The target is a nuclear transport factor 2 family protein from the Sinorhizobium/Ensifer group.

Target sequence: MVAVVEQFFAAINDRRIHDVLKAFLCGAVVNDQLTEYEGYDAIAAWLRRDLFDQHASIVAVQHTVRATGVVSMVEMTGDFAGLGLPEPLVLSWYFSIANGSIDQLVILRTAL

Starting nanobody, numbered sequentially along the chain: EVQLVESGGGLVQAGGSLRLSCVASGITVSSRLMAWYRQPPGNERDWVATIFGDLAEYADSVKGRFTVSRDNAKNTLYLQMNSLEPEDTATYYCWDFSNRIWGQGTLVTVSS

Modelled complex:
Amino acid sequence: MVAVVEQFFAAINDRRIHDVLKAFLCGAVVNDQLTEYEGYDAIAAWLRRDLFDQHASIVAVQHTVRATGVVSMVEMTGDFAGLGLPEPLVLSWYFSIANGSIDQLVILRTAL
Amino acid sequence: EVQLVESGGGLVQAGGSLRLSCVASGITVSSRLMAWYRQPPGNERDWVATIFGDLAEYADSVKGRFTVSRDNAKNTLYLQMNSLEPEDTATYYCWDFSNRIWGQGTLVTVSS
């Protein structure tokens, strides 16, 4: 499962949107700070607007593996300083993984 | 069909303790990603704690004072709140990320 998550982060950092979308199961949901994006079209829009257009760069500093998924502690940089957010932005990314595909991704800000 | 019911709230003096319960029906709380959120009066809902399998994470403001747990036999998620402070005053909600269901909430009032 860690390899799936590391490949996913690498694809985001390289702006390889098709590789990012292929990591998701059809009908997967991204919950980013309680805003939800369901299915490929909504997830693609989220990737473009909230990550790529913000020039986000992701470093996973720790992975914790469980039977159904991975929690990654992430440091993210990008155009967030103008929004009053800390840099790096420290997040927990909760990956629920079924048969090698992400069926749910939940993103929470875990530090101020 | 899916329901979450929070209970255990009340009025408590600063420094006191409460244990909140979230009883689930129509879902199983075992390995699922669930969370506690709180909504202070006149404010938005804030993340409090997450449970993912046996892994728990906490907001900085509650770390060391609050503990999330679950009892699979009772299909119940708990929030143990110790060393309560007036800023902990809020309506507390449990949340199931997979079914995207809130409970109705339980009010906690901490007096100084």
């Amino acid at each position: 499962m860690v390899a799936v998550v590391e490949q996913f982060f690498a694809a985001i950092n390289d702006r390889r949107i098709h590789d990012v979308l292929k990591a998701f199961l059809c009908g997967a949901v991204v919950n980013d700070q309680l805003t939800e994006y369901e299915g490929y079209d909504a997830i693609a829009a989220w990737l473009r607007r909230d990550l790529f257009d913000q020039h986000a760069s992701i470093v996973a500093v720790q992975h914790t593996v469980r039977a159904t998924g991975v929690v990654s502690m992430v440091e993210m940089t990008g155009d967030f300083a103008g929004l009053g957010l800390p840099e790096p932005l420290v997040l927990s990314w909760y990956f629920s993984i079924a048969n090698g595909s992400i069926d749910q991704l939940v993103i929470l800000r875990t530090a101020l | 069909e899916v329901q979450l019911v929070e209970s255990g709230g009340g009025l408590v003096q600063a420094g006191g303790s409460l244990r909140l319960s979230c009883v689930a029906s129509g879902i199983t709380v075992s390995s699922r990603l669930m969370a506690w959120y709180r909504q202070p009066p006149g404010n938005e809902r804030d993340w409090v704690a997450t449970i993912f399998g046996d892994l728990a994470e906490y907001a900085d403001s509650v770390k060391g004072r609050f503990t999330v747990s679950r009892d699979n036999a009772k299909n119940t998620l708990y929030l143990q709140m110790n060393s309560l402070e007036p800023e902990d005053t809020a309506t507390y909600y449990c949340w199931d990320f997979s079914n995207r269901i809130w409970g109705q909430g339980t009010l906690v009032t901490v007096s100084s």

Every structure and binding change here is a computational prediction, not an observation.

The first swap, A56→T in the binder's CDR2, is expected to weaken binding. A56 has no lasting contact with the target, yet with threonine the model cannot place the binder reliably. No lost contact explains this, though a branched side chain might disturb the loop.

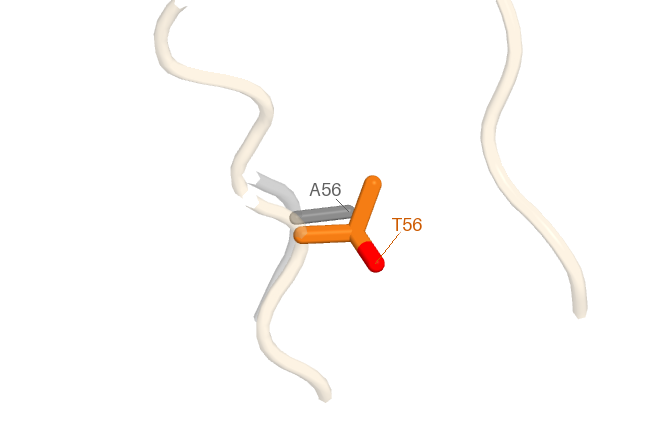
A56→T, with no target residue near enough to draw; close-ups show old side chains in gray, new ones in orange and target residues in blue. Here and below, any dashes link polar atoms that lie close in one sampled model; the discussion ignores those that don't recur across predictions.

In this binder, D54→T with E57→M sharply reduces predicted binding. In the baseline, the best design so far, D54 forms a salt bridge with target R66, and E57 hydrogen-bonds to target S92 and Y94. The swaps remove both CDR2 charges and the pose becomes uncertain, but their effects cannot be separated.

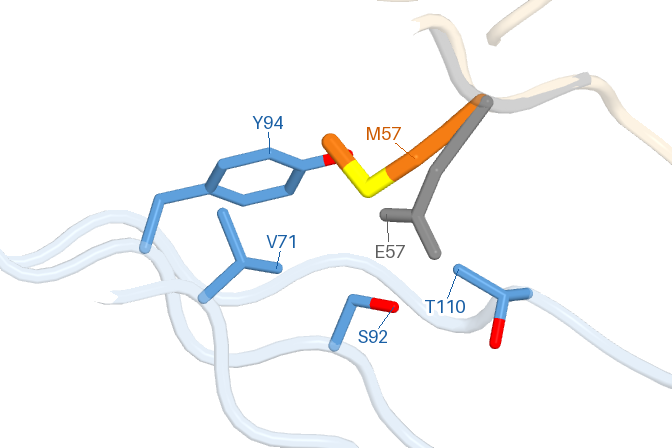
E57→M, laid onto the baseline pose, with target V71, S92, Y94 and T110.

Per the model, F52→L with D54→Y greatly impairs recognition of the target. The F52 ring in CDR2 rests against target R66, G69, V71 and Y94. Leucine offers less flat surface, and tyrosine cannot replace the D54 salt bridge. Either loss could explain why no dependable pose emerges.

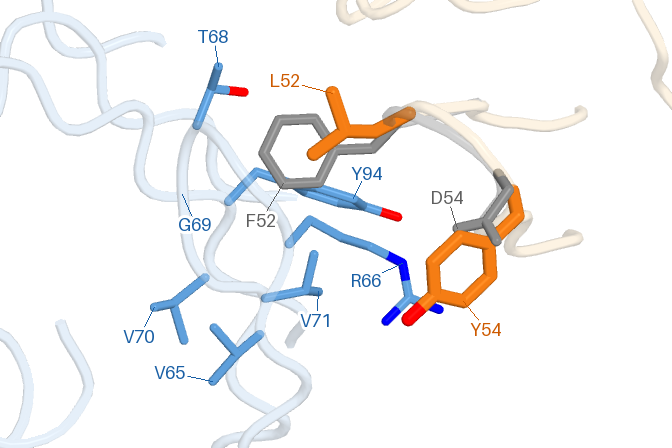
F52→L and D54→Y, laid onto the baseline pose, with target R66, G69, V71 and Y94.

The predicted affinity of the design with L33→S and F97→Y comes out far behind the baseline. L33 in CDR1 lies against target Y94 and V106, while F97 in CDR3 meets target N31 and V106 and makes a backbone hydrogen bond to target Q104. Both swaps bring polar groups toward the greasy V106, which may be why the pose is unresolved.

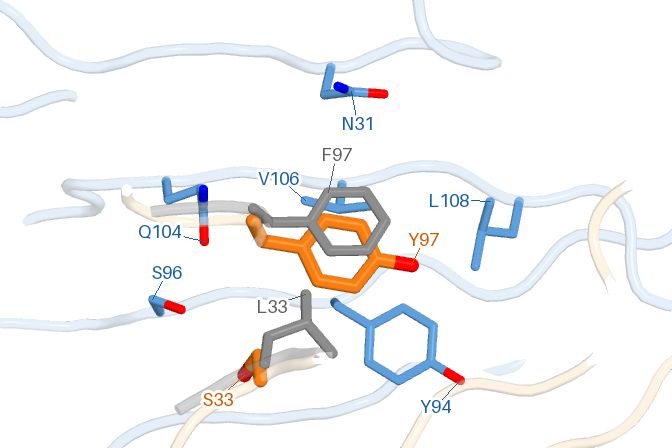
L33→S and F97→Y, laid onto the baseline pose, with target N31, Y94, Q104 and V106.

With F97→H in place, the binder is predicted to underperform the baseline. Its placement is again doubtful. Histidine could still make the backbone bond to target Q104, so the likelier problem is a smaller, more polar ring against target V106.

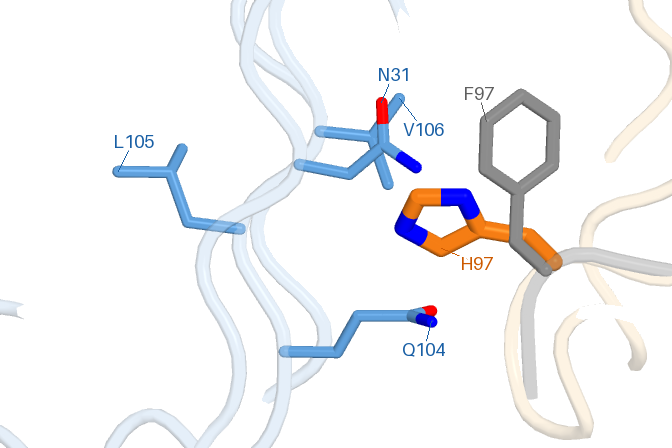
F97→H, laid onto the baseline pose, with target N31, Q104 and V106.

E57→D is expected to weaken binding greatly. Aspartate keeps the charge but is one carbon shorter, and the model settles on no clear pose. In this setting, the binder may need glutamate's reach to hydrogen-bond with target S92 and Y94.

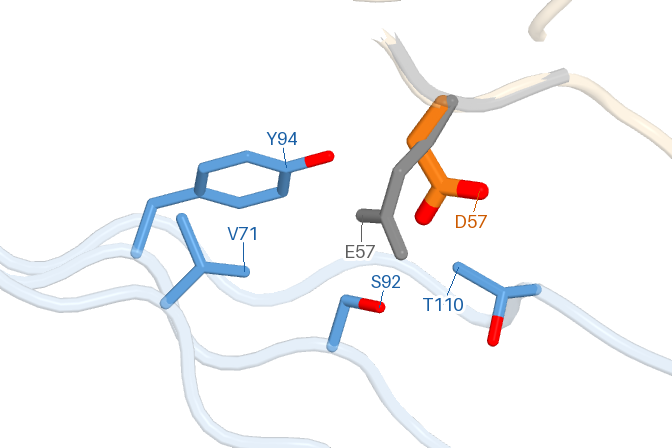
E57→D, laid onto the baseline pose, with target V71, S92, Y94 and T110.

Together, S31→Y and L55→I reduce computed binding. S31 in CDR1 only grazes target T68, whereas L55 in CDR2 sits against target T64 and V71. The pose is now unreliable, perhaps from tyrosine's bulk or from isoleucine branching closer to the backbone.

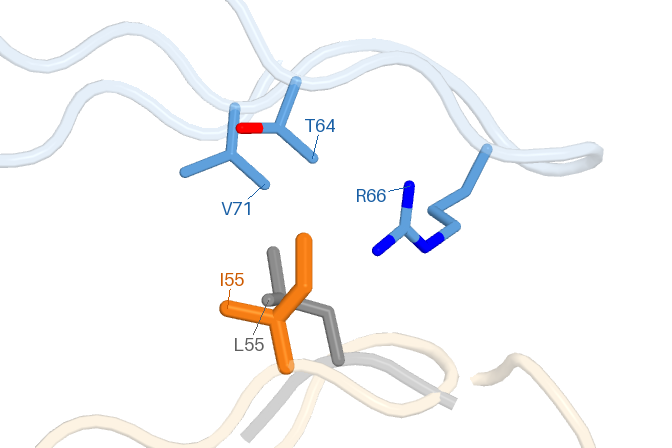
L55→I with target T64, R66 and V71.

The model has D54→L with L55→T severely impairing recognition. The binder gives up the charge that pairs with target R66 and shrinks its nonpolar surface against target T64 and V71, leaving no trustworthy pose. Every design that replaces D54 has fared badly, though always with a second swap present.

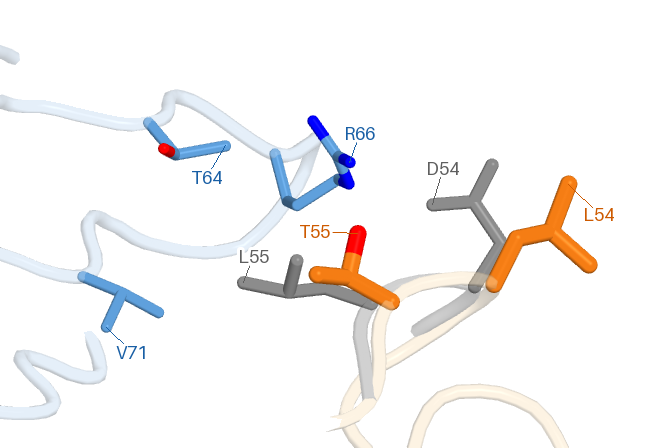
D54→L and L55→T, laid onto the baseline pose, with target T64, R66 and V71.

The modelled affinity of the S98→Y variant comes out ahead. In CDR3, serine just brushes target Q104, and tyrosine extends that light touch to target D103. The added surface may help, although contacts this faint explain little. The design with Y98 becomes the baseline.

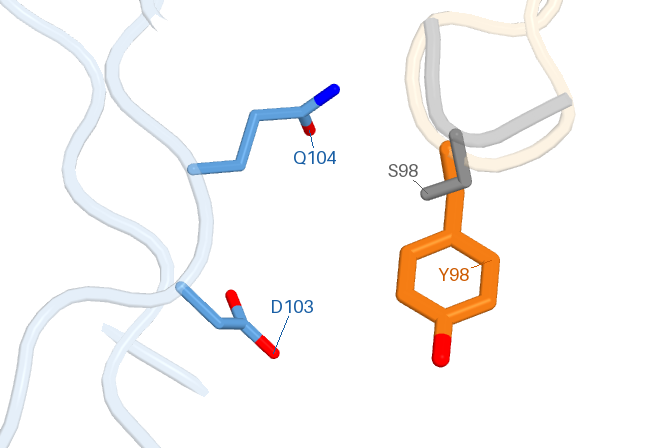
S98→Y with target D103 and Q104.

With E57→D added to this new baseline, the binder is predicted to fall far short of it. Once more there is no firm pose, so Y98 does not appear to compensate for shortening the side chain that bonds to target S92 and Y94.

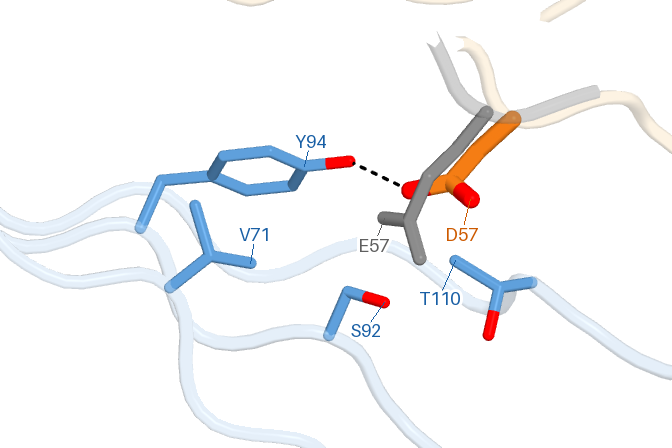
E57→D with target V71, S92, Y94 and T110.

E57→G is expected to weaken binding markedly. Glycine has no side chain to offer target S92 and Y94, and it makes the backbone more flexible. Either could account for the binder's uncertain position.

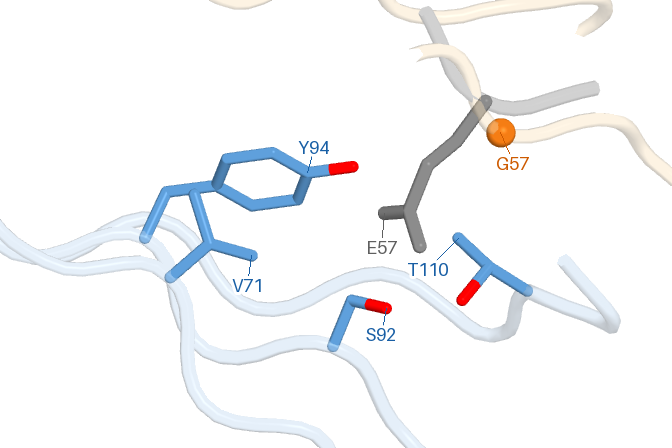
E57→G with target V71, S92, Y94 and T110.

In this binder, Y98→F cuts predicted binding sharply. Only a hydroxyl is removed, yet the pose can no longer be trusted. Y98's slight contact with target D103 and Q104 hardly accounts for so large an effect, but the result suggests that its polar tip matters beside these polar residues.

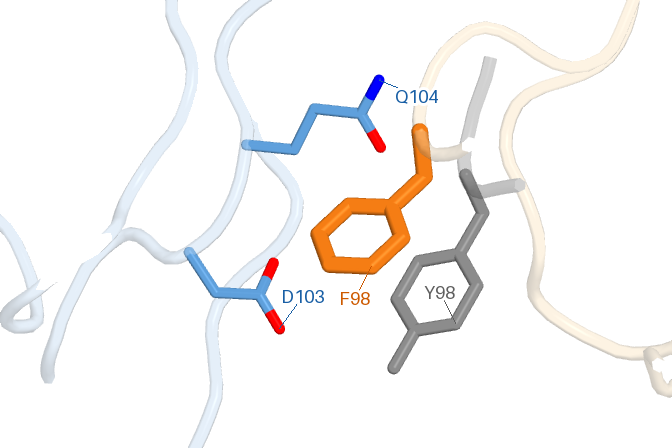
Y98→F with target D103 and Q104.

Per the model, Y58→D probably leaves recognition intact. This CDR2 tyrosine only skims target T110, and aspartate makes no persistent contact, so the position seems to contribute little. The baseline keeps Y58.

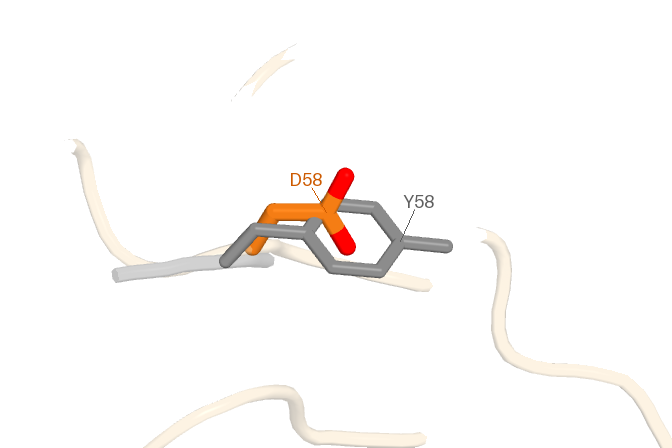
Y58→D, with no target residue near enough to draw.

The computed affinity of the N99→S variant comes out behind. N99 has no stable contact with the target, so the interface offers no explanation for the poorly defined pose. Asparagine may instead help shape CDR3.

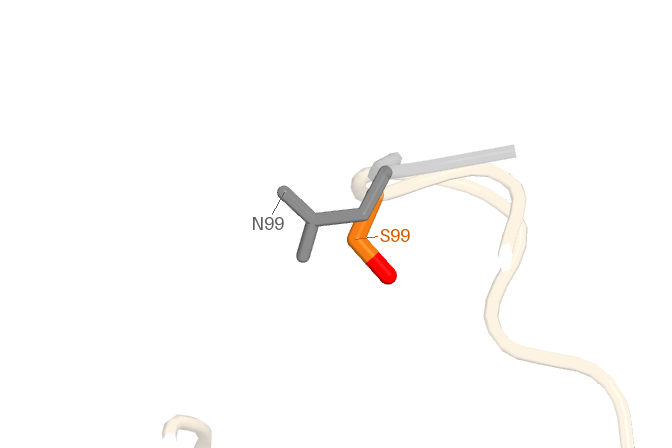
N99→S, with no target residue near enough to draw.

With E57→D and W95→L in place, the binder is predicted to outperform the baseline by a wide margin. D57 gives up glutamate's hydrogen bonds and only brushes target S92 and T110. In CDR3, W95 lightly touches target N31, L34 and E36 in the baseline, while leucine grazes L34 alone.

The gains appear nearby: binder F97 now leans on target L34, and binder Y98 rests on target S96 and hydrogen-bonds to target D103. Meanwhile, binder W47, T50 and L55 lose their packing against target L108, Y94 and V71, respectively. Because E57→D alone does badly on the same baseline, W95→L appears to make the difference, perhaps by giving CDR3 room to settle against the target. It is not tested without D57, and both swaps enter the baseline.

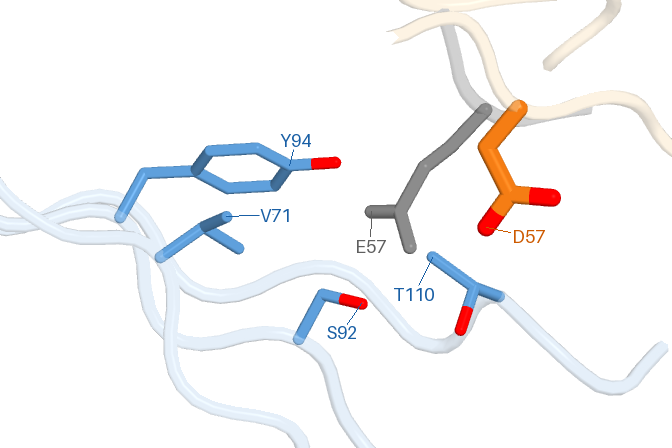
E57→D with target V71, S92, Y94 and T110.

Y98→R is expected to weaken binding substantially. Arginine forms a salt bridge with target D103 in place of tyrosine's hydrogen bond, but loses the contact with target S96. Elsewhere, some earlier packing returns, while binder T50 loses a hydrogen bond to target Y94 and binder F52 leaves target R66 and V70. A matching charge seems a poor substitute for a ring and hydroxyl together.

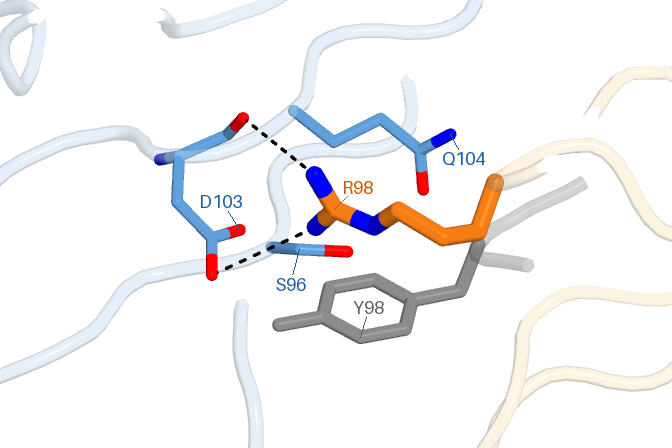
Y98→R with target S96, D103 and Q104.

In this design, L33→V lowers predicted binding. Valine still meets target Y94 but no longer lies against target V106, presumably because it is too short. Binder Y98 also comes away from target S96, and a new salt bridge between binder R32 and target D103 does not make up the difference.

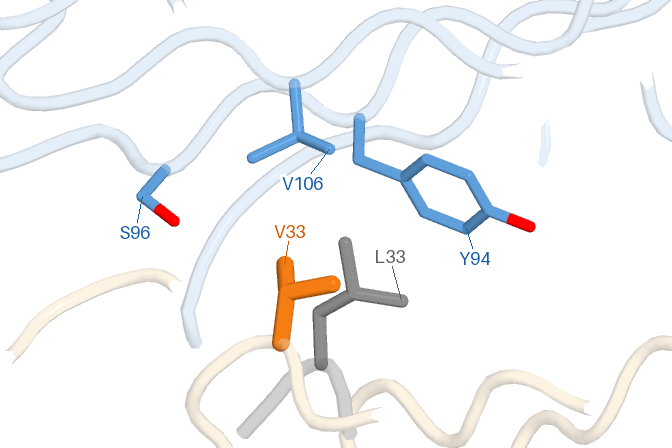
L33→V with target Y94, S96 and V106.

According to the model, L33→H strongly impairs recognition. Histidine keeps contact with both target Y94 and V106, so reach alone is not enough: its polar ring probably suits this hydrophobic patch poorly. The binder's T50 hydrogen bond and F52 contacts also suffer as they do with Y98→R.

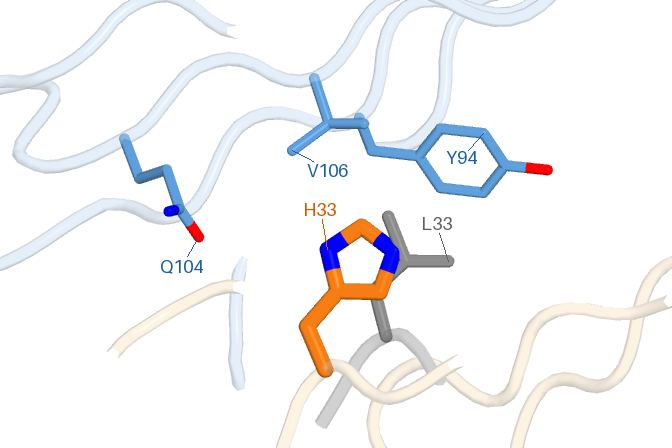
L33→H with target Y94, Q104 and V106.

The predicted affinity of the S31→D variant comes out ahead of the baseline. Serine just touches target T68, and aspartate lightly meets both target A67 and T68. With no new bond evident, the contacts leave the gain unexplained. D31 is kept.

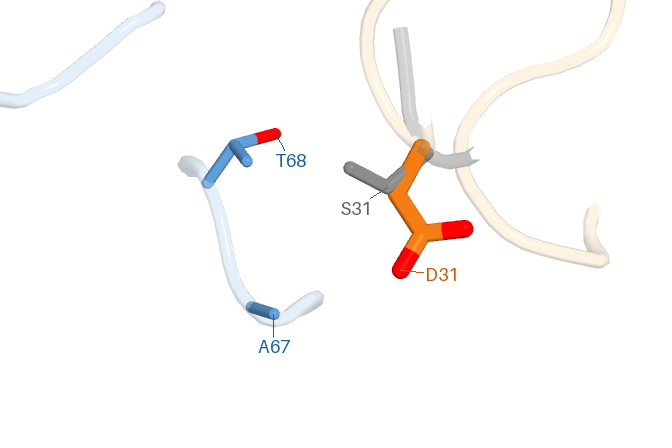
S31→D with target A67 and T68.

The best design overall carries S31→D, E57→D, W95→L and S98→Y. It has a confidently modelled interface and is predicted to bind far better than the starting nanobody.

Final sequence: EVQLVESGGGLVQAGGSLRLSCVASGITVSDRLMAWYRQPPGNERDWVATIFGDLADYADSVKGRFTVSRDNAKNTLYLQMNSLEPEDTATYYCLDFYNRIWGQGTLVTVSS

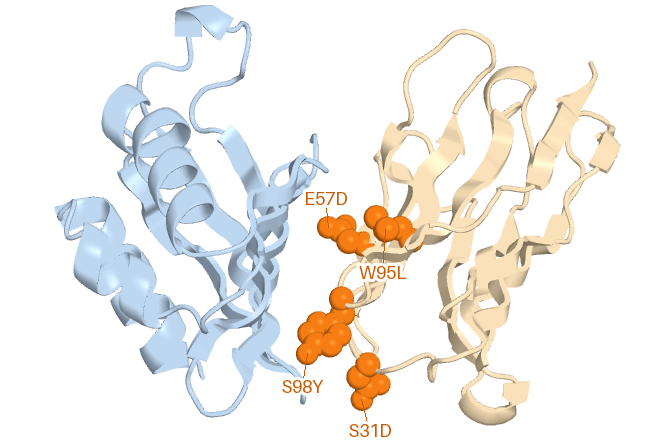
The final complex, with the target in pale blue, the binder in pale orange and side chains that differ from the start as orange spheres.

Against this target, the predictions favor nonpolar side chains over the strand surface around target V71, Y94 and V106. At binder position 33, leucine spans target Y94 and V106, and shorter or more polar replacements do worse. Binder F97 covers target N31, L34, V106 and L108, and F52 covers target R66, G69, V70, V71 and Y94, although F52 is never swapped alone. Framework residues Y37 and W102 also rest on target L34.

Polar partners surround this core. The predictions favor tyrosine at binder position 98, where the ring can lie on target S96 and the hydroxyl can bond to target D103; phenylalanine and arginine are best avoided there. The final model also pairs binder D54 with target R66, binder R100 with target E36 and E38, and binder T50 with target Y94.

Finally, the predictions favor aspartate at binder position 31, and leucine at 95 together with aspartate at 57. They argue against shortening E57 while W95 remains, and against assuming that binder residues away from the target, such as A56 and N99, are free to change.